The target is N-acetylglucosaminyldiphosphoundecaprenol N-acetyl-beta-D-mannosaminyltransferase from Murimonas intestini.

Target sequence: MSGKIDVLGVKIDNVTAQEAMEAAKEFLKTDTLSSVGTINGSVLLEAGQDEEYRHKIENLDLCVVTDRAVLDAAGITDAERRLEIEDNWFLISFLEYVAESGYSVTLLCGKKSDKPTFAGYISKHYPEMKLAGIFAAEDATQDDDSLVNLINGAGADVLVAAMRRPEQEEFLYANRQKLNAKLWLGIGDGIKGKNKSDGKSNFFEKLIEKTLFKRKVLKYQNEKGDK

Starting nanobody, numbered sequentially along its chain: QVQLQESGGGLVQAGGSLRLSCAASGRTSSIFSMGWFRQAPGKEREFVTAIRIISGITNYADSVKGRFTISRDNAKNTAYLQMNSLKPEDTAVYYCAGGERPRGLGPEDYDYWGQGTQVTVSS

Modelled complex:
């Protein structure tokens, strides 16, 4: 592993897709829950301003960068690293591995209305995947325990969470000791809403987020360099 | 960018075995998938097998399942095709292919091609 990098005061792993996949395979061999999370510029902007969220991000067992702007901020300009991030090499390789290797998977999303979209994406792209359950945070009645009971009742090896941030990491942090699985993969809720209209909206939204992220990185580097 | 070079082709009797190699050079870390295709005279190039470099997942055409095995040596950036129980129908030019993107298994899904190596299976 290449070790930790510091972006906006947040310490995250610097791993290639191959290194991340190797680590994930080792996590799947253990009986304790290991946590993997994808990291983009939006996550780092929030974690840089919120110490509690930063702590949750830094306590992930593995961070996988999914945003080219984060590599740029860390001074990593390797074209192959950028290619693997832009084409989601880790996520695709991980999902096809668990599907073909026979691991059971439970899908978690935030809203009940997201279940068909998430399940549909998985069915289309990973038809051999053994789905143990599909649950939403909204399926919880009054507290996290009802969702934890649904998850544990399904008994999957792998939990793939596509929930809003920071709620995704808050749920993991609060319930890690109660969850009965081998690997948690948190990818955020970016799966929903990909169509022509969303594409145009997403373009402007991504442009604004990248601009804000770049400004924050420059400010941080200038303050760090003054010290 | 990426260059692919096949080796190991030749003439073999039915029931025999051959091992093909495909050495990748250049920007080999940009390769997501390596595969083998074959083309018999007068036929279209057809998929034989592929391996996804990161996941290690393999795919096989039905006609070669159980007889052919793809593997990869990460240290040498080389993919291998072990062909056992060869039949005259396996006679073809075998092409190594490499792809940068997670796509399907058709020839259009691969970006880099070797020049091919002849495999001839006599009865």

All structures and binding effects described here are computed predictions, not measurements.

The first variant carries F32M, in CDR1, where the binder's Phe32 rests against target Trp89. The result is a large predicted loss, and the starting design stands. The variant cannot be placed on the target with confidence. A flexible methionine is probably a poor substitute for a flat, rigid ring against the tryptophan.

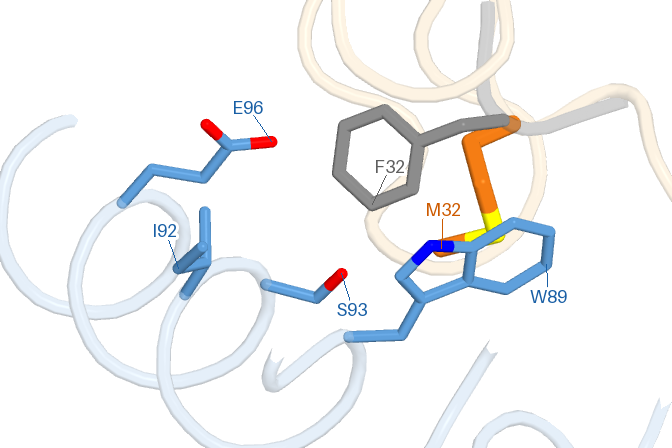
F32M is shown with target Trp89, Ile92, Ser93 and Glu96, with the old side chain in gray, the new one in orange and the target residues in blue. In every panel, a dashed line is a polar contact in that particular model; the description keeps to bonds found in a majority of the models.

In CDR2, R52K replaces an arginine that forms a salt bridge with target Glu96. The mutation is predicted to be neutral and is not kept. Lysine makes the same salt bridge, which suggests that either cation can serve. Elsewhere, binder Arg27 loses its salt bridge to target Glu80, while hydrogen bonds appear from binder Ser29 to that glutamate and from the backbone of binder Ser55 to target Lys25.

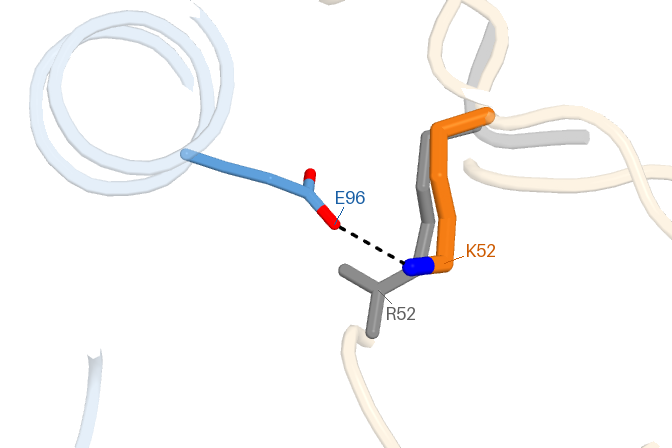
R52K is shown beside target Glu96.

S55G removes a CDR2 side chain that lies against target Ser93 and hydrogen-bonds to target Glu96. This variant ranks far worse than the starting design and is dropped. No reliable binding pose emerges. The serine may help anchor the loop, and glycine would both remove that anchor and make the backbone more flexible.

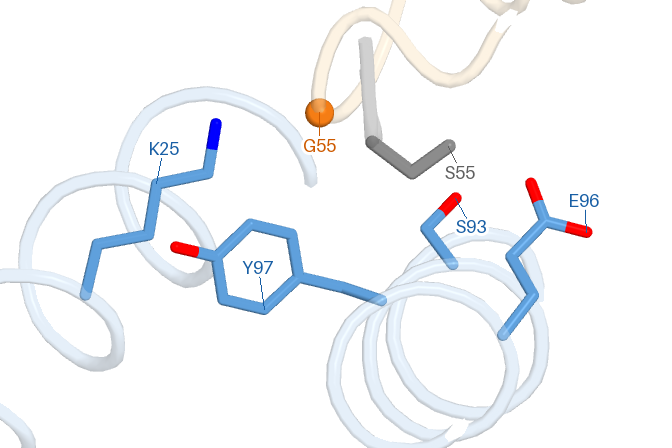
S55G is shown with target Lys25, Ser93, Glu96 and Tyr97.

R52N exchanges the arginine paired with target Glu96 for a shorter, uncharged amide. The variant is predicted to bind better and becomes the best design so far. In a shifted pose, Asn52 hydrogen-bonds to both Ser93 and Glu96 of the target. The backbone of binder Ser55 also bonds to target Lys25, and binder Pro102 meets target Trp89. A compact group that engages neighboring polar residues seems to suit this helix better than a long, charged one.

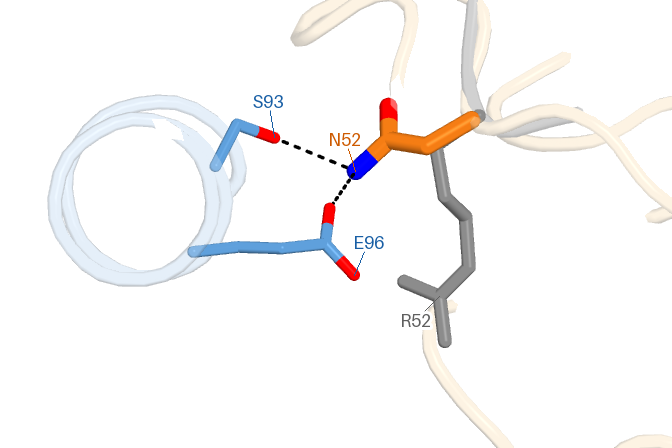
R52N is shown with target Ser93 and Glu96.

On the Asn52 background, F32M again replaces the ring that contacts target Trp89. It underperforms the best design so far in silico, so Phe32 stays. Methionine still touches the tryptophan, but the pose moves and CDR3 changes partners. Binder Arg101 and Pro102 lose target Asp87, and Pro102 also leaves Trp89. New contacts, including a salt bridge from binder Arg103 to target Glu96, apparently do not make up for these losses and the missing ring.

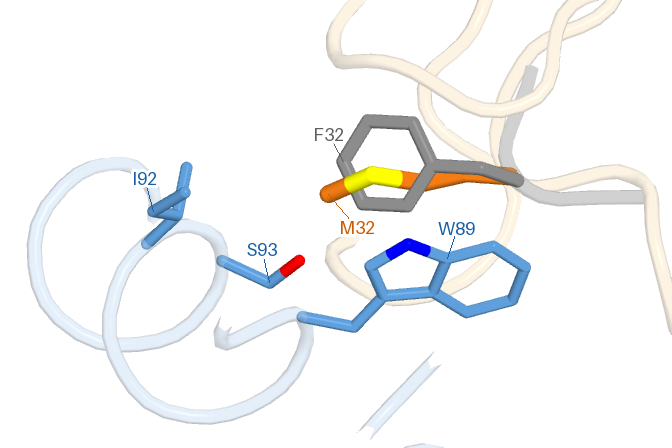
F32M is shown with target Trp89, Ile92 and Ser93.

G104V adds a branched side chain to a CDR3 glycine that only grazes target Phe213 and Val217. It is predicted to be strongly deleterious and is discarded. The valine finds no stable partner. As the pose shifts, binder Phe32 reaches target Glu80, but binder Arg27 loses its salt bridge there, and binder Pro102 leaves target Asp87 and Ile92. Glycine may permit a loop shape that valine cannot easily adopt.

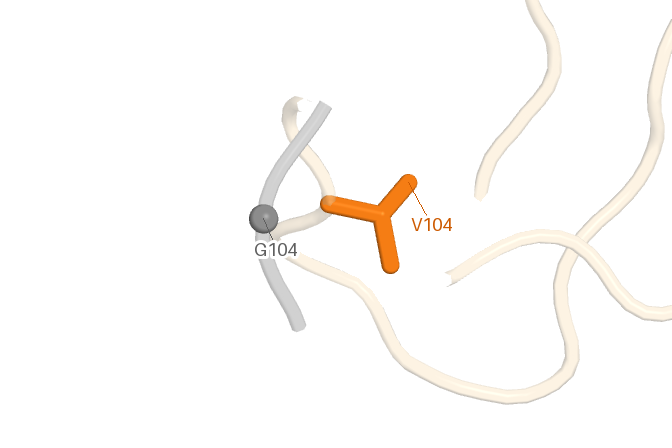
G104V is shown, with no target residue near enough to be drawn.

The CDR1 mutation I31L moves the branch point of a side chain in marginal contact with target Trp89. It brings a predicted gain and joins R52N in the best design so far. Leucine touches the tryptophan just as lightly, while the pose shifts and binder Pro102 loses its contact with that residue. The contacts do not explain the improvement.

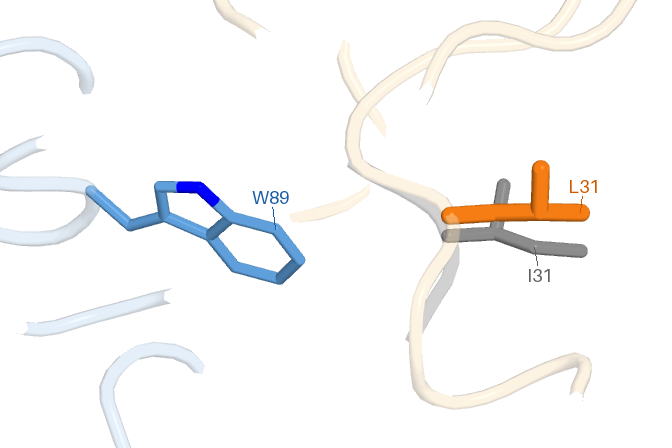
I31L is shown beside target Trp89.

S29T adds a methyl group to a CDR1 serine that sits against target Glu80. The variant ranks about level with the best design so far, and serine is retained. Threonine only brushes target Glu80 and Trp89, so the closer contact made by serine probably contributes little.

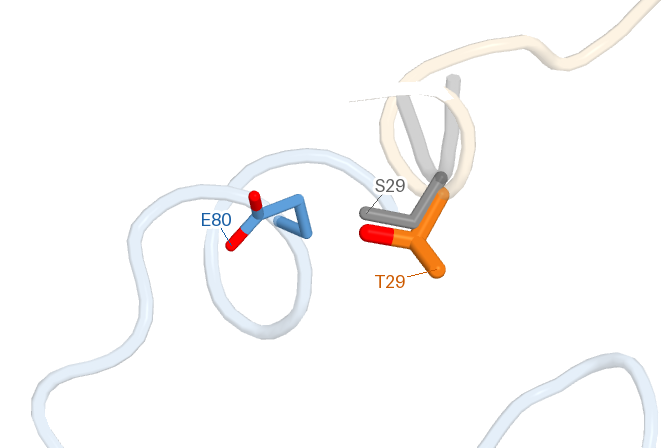
S29T is shown beside target Glu80.

F32Y puts a hydroxyl on the binder ring that lies against target Trp89. This variant is predicted to bind far worse and is set aside. Tyrosine keeps the tryptophan contact and even adds a hydrogen bond to target Ser93, so the contacts alone do not account for the loss. One possibility is that accommodating and desolvating the hydroxyl costs more than the bond returns.

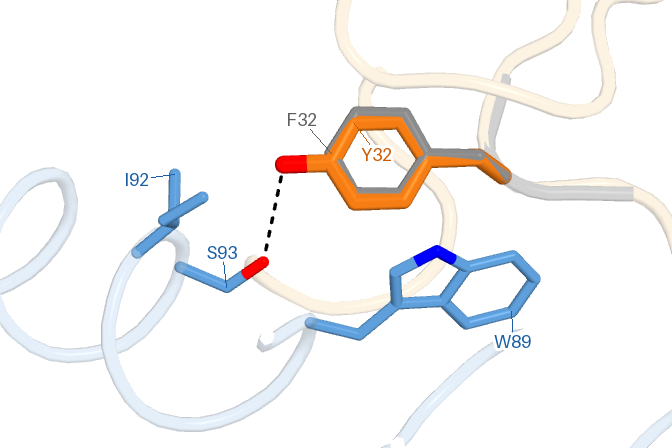
F32Y is shown with target Trp89, Ile92 and Ser93.

I54H alters a CDR2 isoleucine nestled among target Ala17, Gln18, Met21, Trp89 and Ser93. A large predicted loss follows, and isoleucine stays. The modelled complex is too uncertain to assign new contacts. A flat, polar imidazole probably matches this largely nonpolar patch poorly in both shape and chemistry.

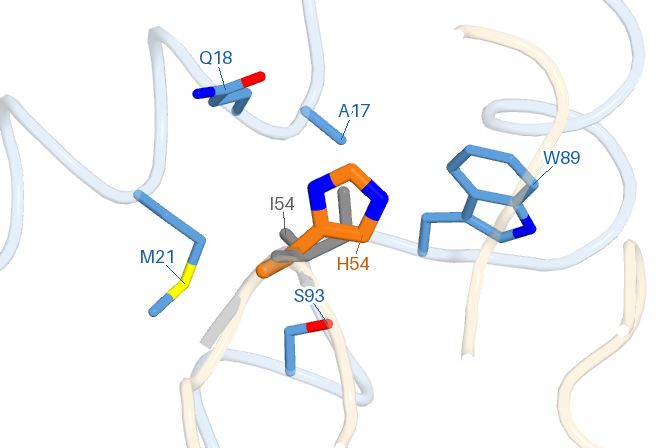
I54H is shown among target Ala17, Gln18, Met21, Trp89 and Ser93.

I54F offers a phenyl ring to the same patch, where the isoleucine contacts target Met21, Trp89 and their neighbors. It too ranks far worse and is not kept. Again there is no dependable pose. Hydrophobicity alone appears insufficient, and the two ring substitutions together suggest a site shaped for a compact aliphatic group.

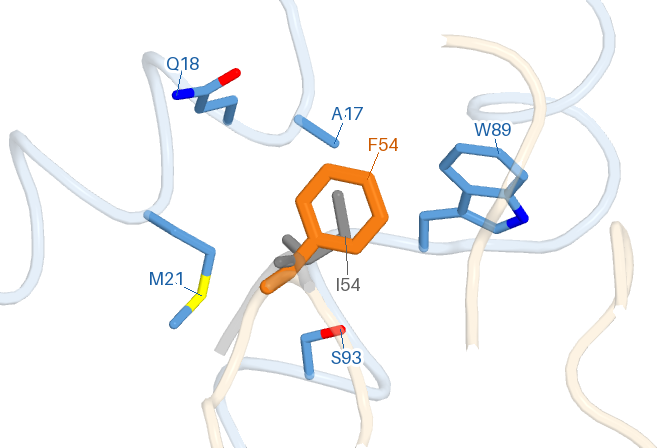
I54F is shown among target Ala17, Gln18, Met21, Trp89 and Ser93.

With N52Y, a phenol replaces the binder amide that hydrogen-bonds to target Ser93 and Glu96. The variant underperforms by a wide margin in silico, leaving Asn52 in place. It has no convincing placement on the target. Since the long arginine and lysine both fit here, the difficulty is more likely the ring's rigid bulk than its reach.

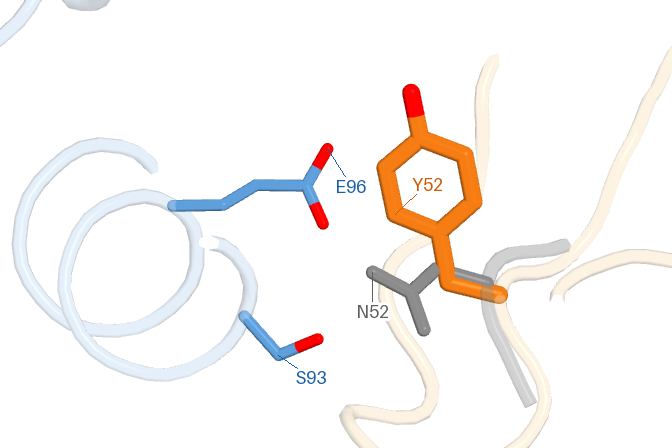
N52Y is shown with target Ser93 and Glu96.

G56K introduces a long, cationic side chain at a CDR2 glycine that lightly touches target Lys25. The mutation is predicted to be highly deleterious and is rejected. With no trustworthy pose, the cause is uncertain. Repulsion between the lysines is plausible, as is a need for glycine's backbone freedom in this loop.

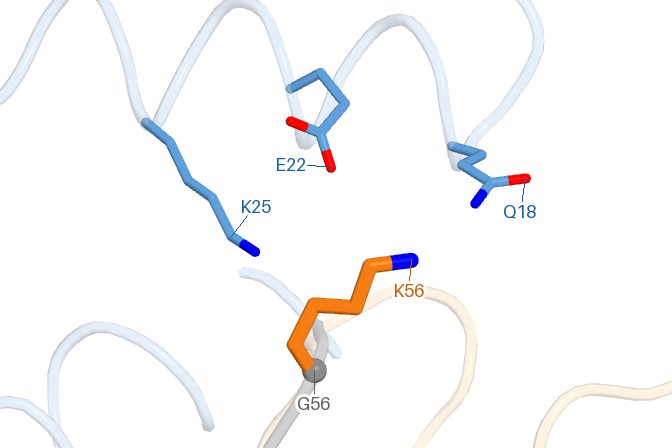
G56K is shown with target Gln18, Glu22 and Lys25.

S30R introduces a long, cationic side chain at a CDR1 serine that skims target Glu80, Leu83 and Trp89. It outperforms the best design so far in silico and is carried forward with I31L/R52N. The pose adjusts, and Arg30 lies against target Glu80 and Leu83. Its length probably turns glancing contact into real packing. The nearby negative charge may also help, although Arg30 forms no salt bridge in the model.

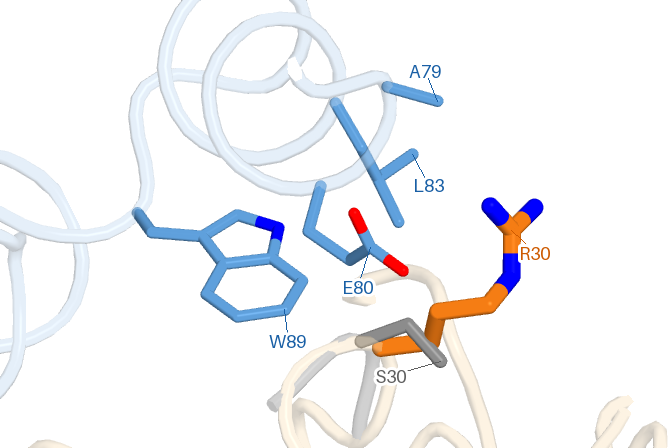
S30R is shown with target Ala79, Glu80, Leu83 and Trp89.

N52T substitutes a small hydroxyl-bearing residue for the asparagine bonded to target Ser93 and Glu96. The variant is predicted to bind far worse, so asparagine remains. Its position on the target is unresolved. Threonine is shorter and branches next to the backbone, and it may be unable to reach both of the amide's partners.

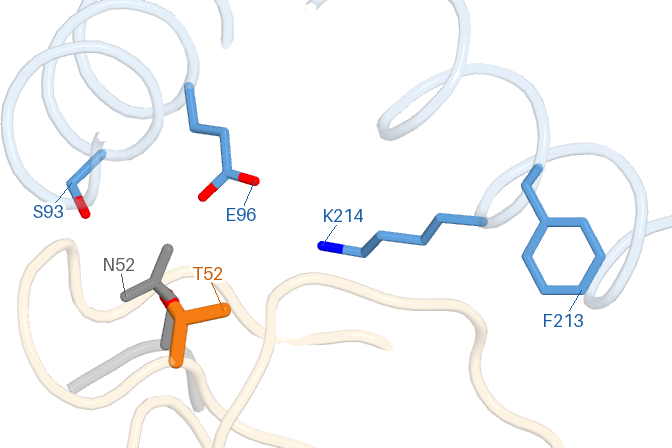
N52T is shown with target Ser93, Glu96, Phe213 and Lys214.

In CDR3, R101S replaces an arginine that forms a salt bridge with target Asp87. The ranking is essentially unchanged, and the mutation is not adopted. In a shifted pose, serine hydrogen-bonds to the same aspartate, and the backbone of binder Glu100 gains a hydrogen bond to target Trp89. These bonds may offset the lost ion pair.

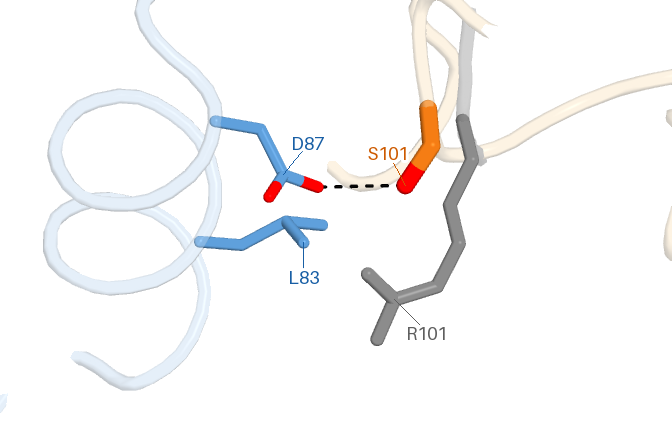
R101S is shown with target Leu83 and Asp87.

S55N enlarges the CDR2 serine that contacts target Ser93, hydrogen-bonds to target Glu96 and bonds through its backbone to target Lys25. The predicted loss is large, and serine is kept. Asparagine preserves all these interactions and adds a hydrogen bond to the backbone of target Ser93, so the contacts offer no clear explanation. The pose does shift, perhaps because the larger side chain seats the loop less comfortably.

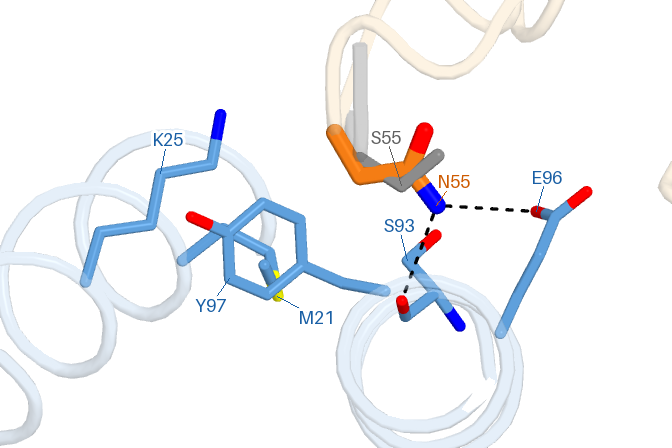
S55N is shown with target Met21, Lys25, Ser93, Glu96 and Tyr97.

The best design overall carries S30R/I31L/R52N. It ranks far better than the starting nanobody, and its interface is predicted with confidence.

Final sequence: QVQLQESGGGLVQAGGSLRLSCAASGRTSRLFSMGWFRQAPGKEREFVTAINIISGITNYADSVKGRFTISRDNAKNTAYLQMNSLKPEDTAVYYCAGGERPRGLGPEDYDYWGQGTQVTVSS

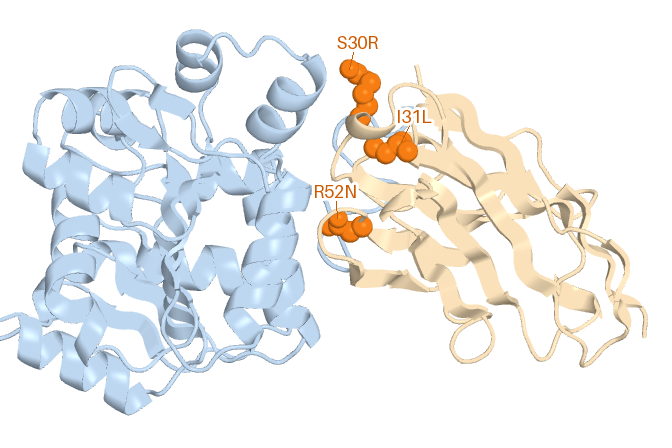
The whole final complex is shown with the target in pale blue, the binder in pale orange and the S30R/I31L/R52N side chains as orange spheres.

Against this target, the predictions favor a closely fitted CDR2 on the helical surface around target Trp89, Ser93 and Glu96. The binder's Asn52 and Ser55 supply compact hydrogen-bonding groups, its Ile54 fills the patch by target Met21 and Trp89, and its Phe32 sets a plain aromatic ring against the tryptophan. Binder Ile57, Pro102 and Leu105 add packing, though no alternatives are tested there.

Around this core, the predictions favor Leu31 over isoleucine and a long Arg30 against target Glu80 and Leu83, beside the salt bridge made by binder Arg27. Target Asp87 accepts either arginine or serine at binder position 101. On the binder, they disfavor rings at 54, methionine or tyrosine at 32, tyrosine or threonine at 52, glycine or asparagine at 55, lysine for Gly56 and valine for Gly104. At the core, side-chain size and shape appear to matter more than an added hydrogen bond.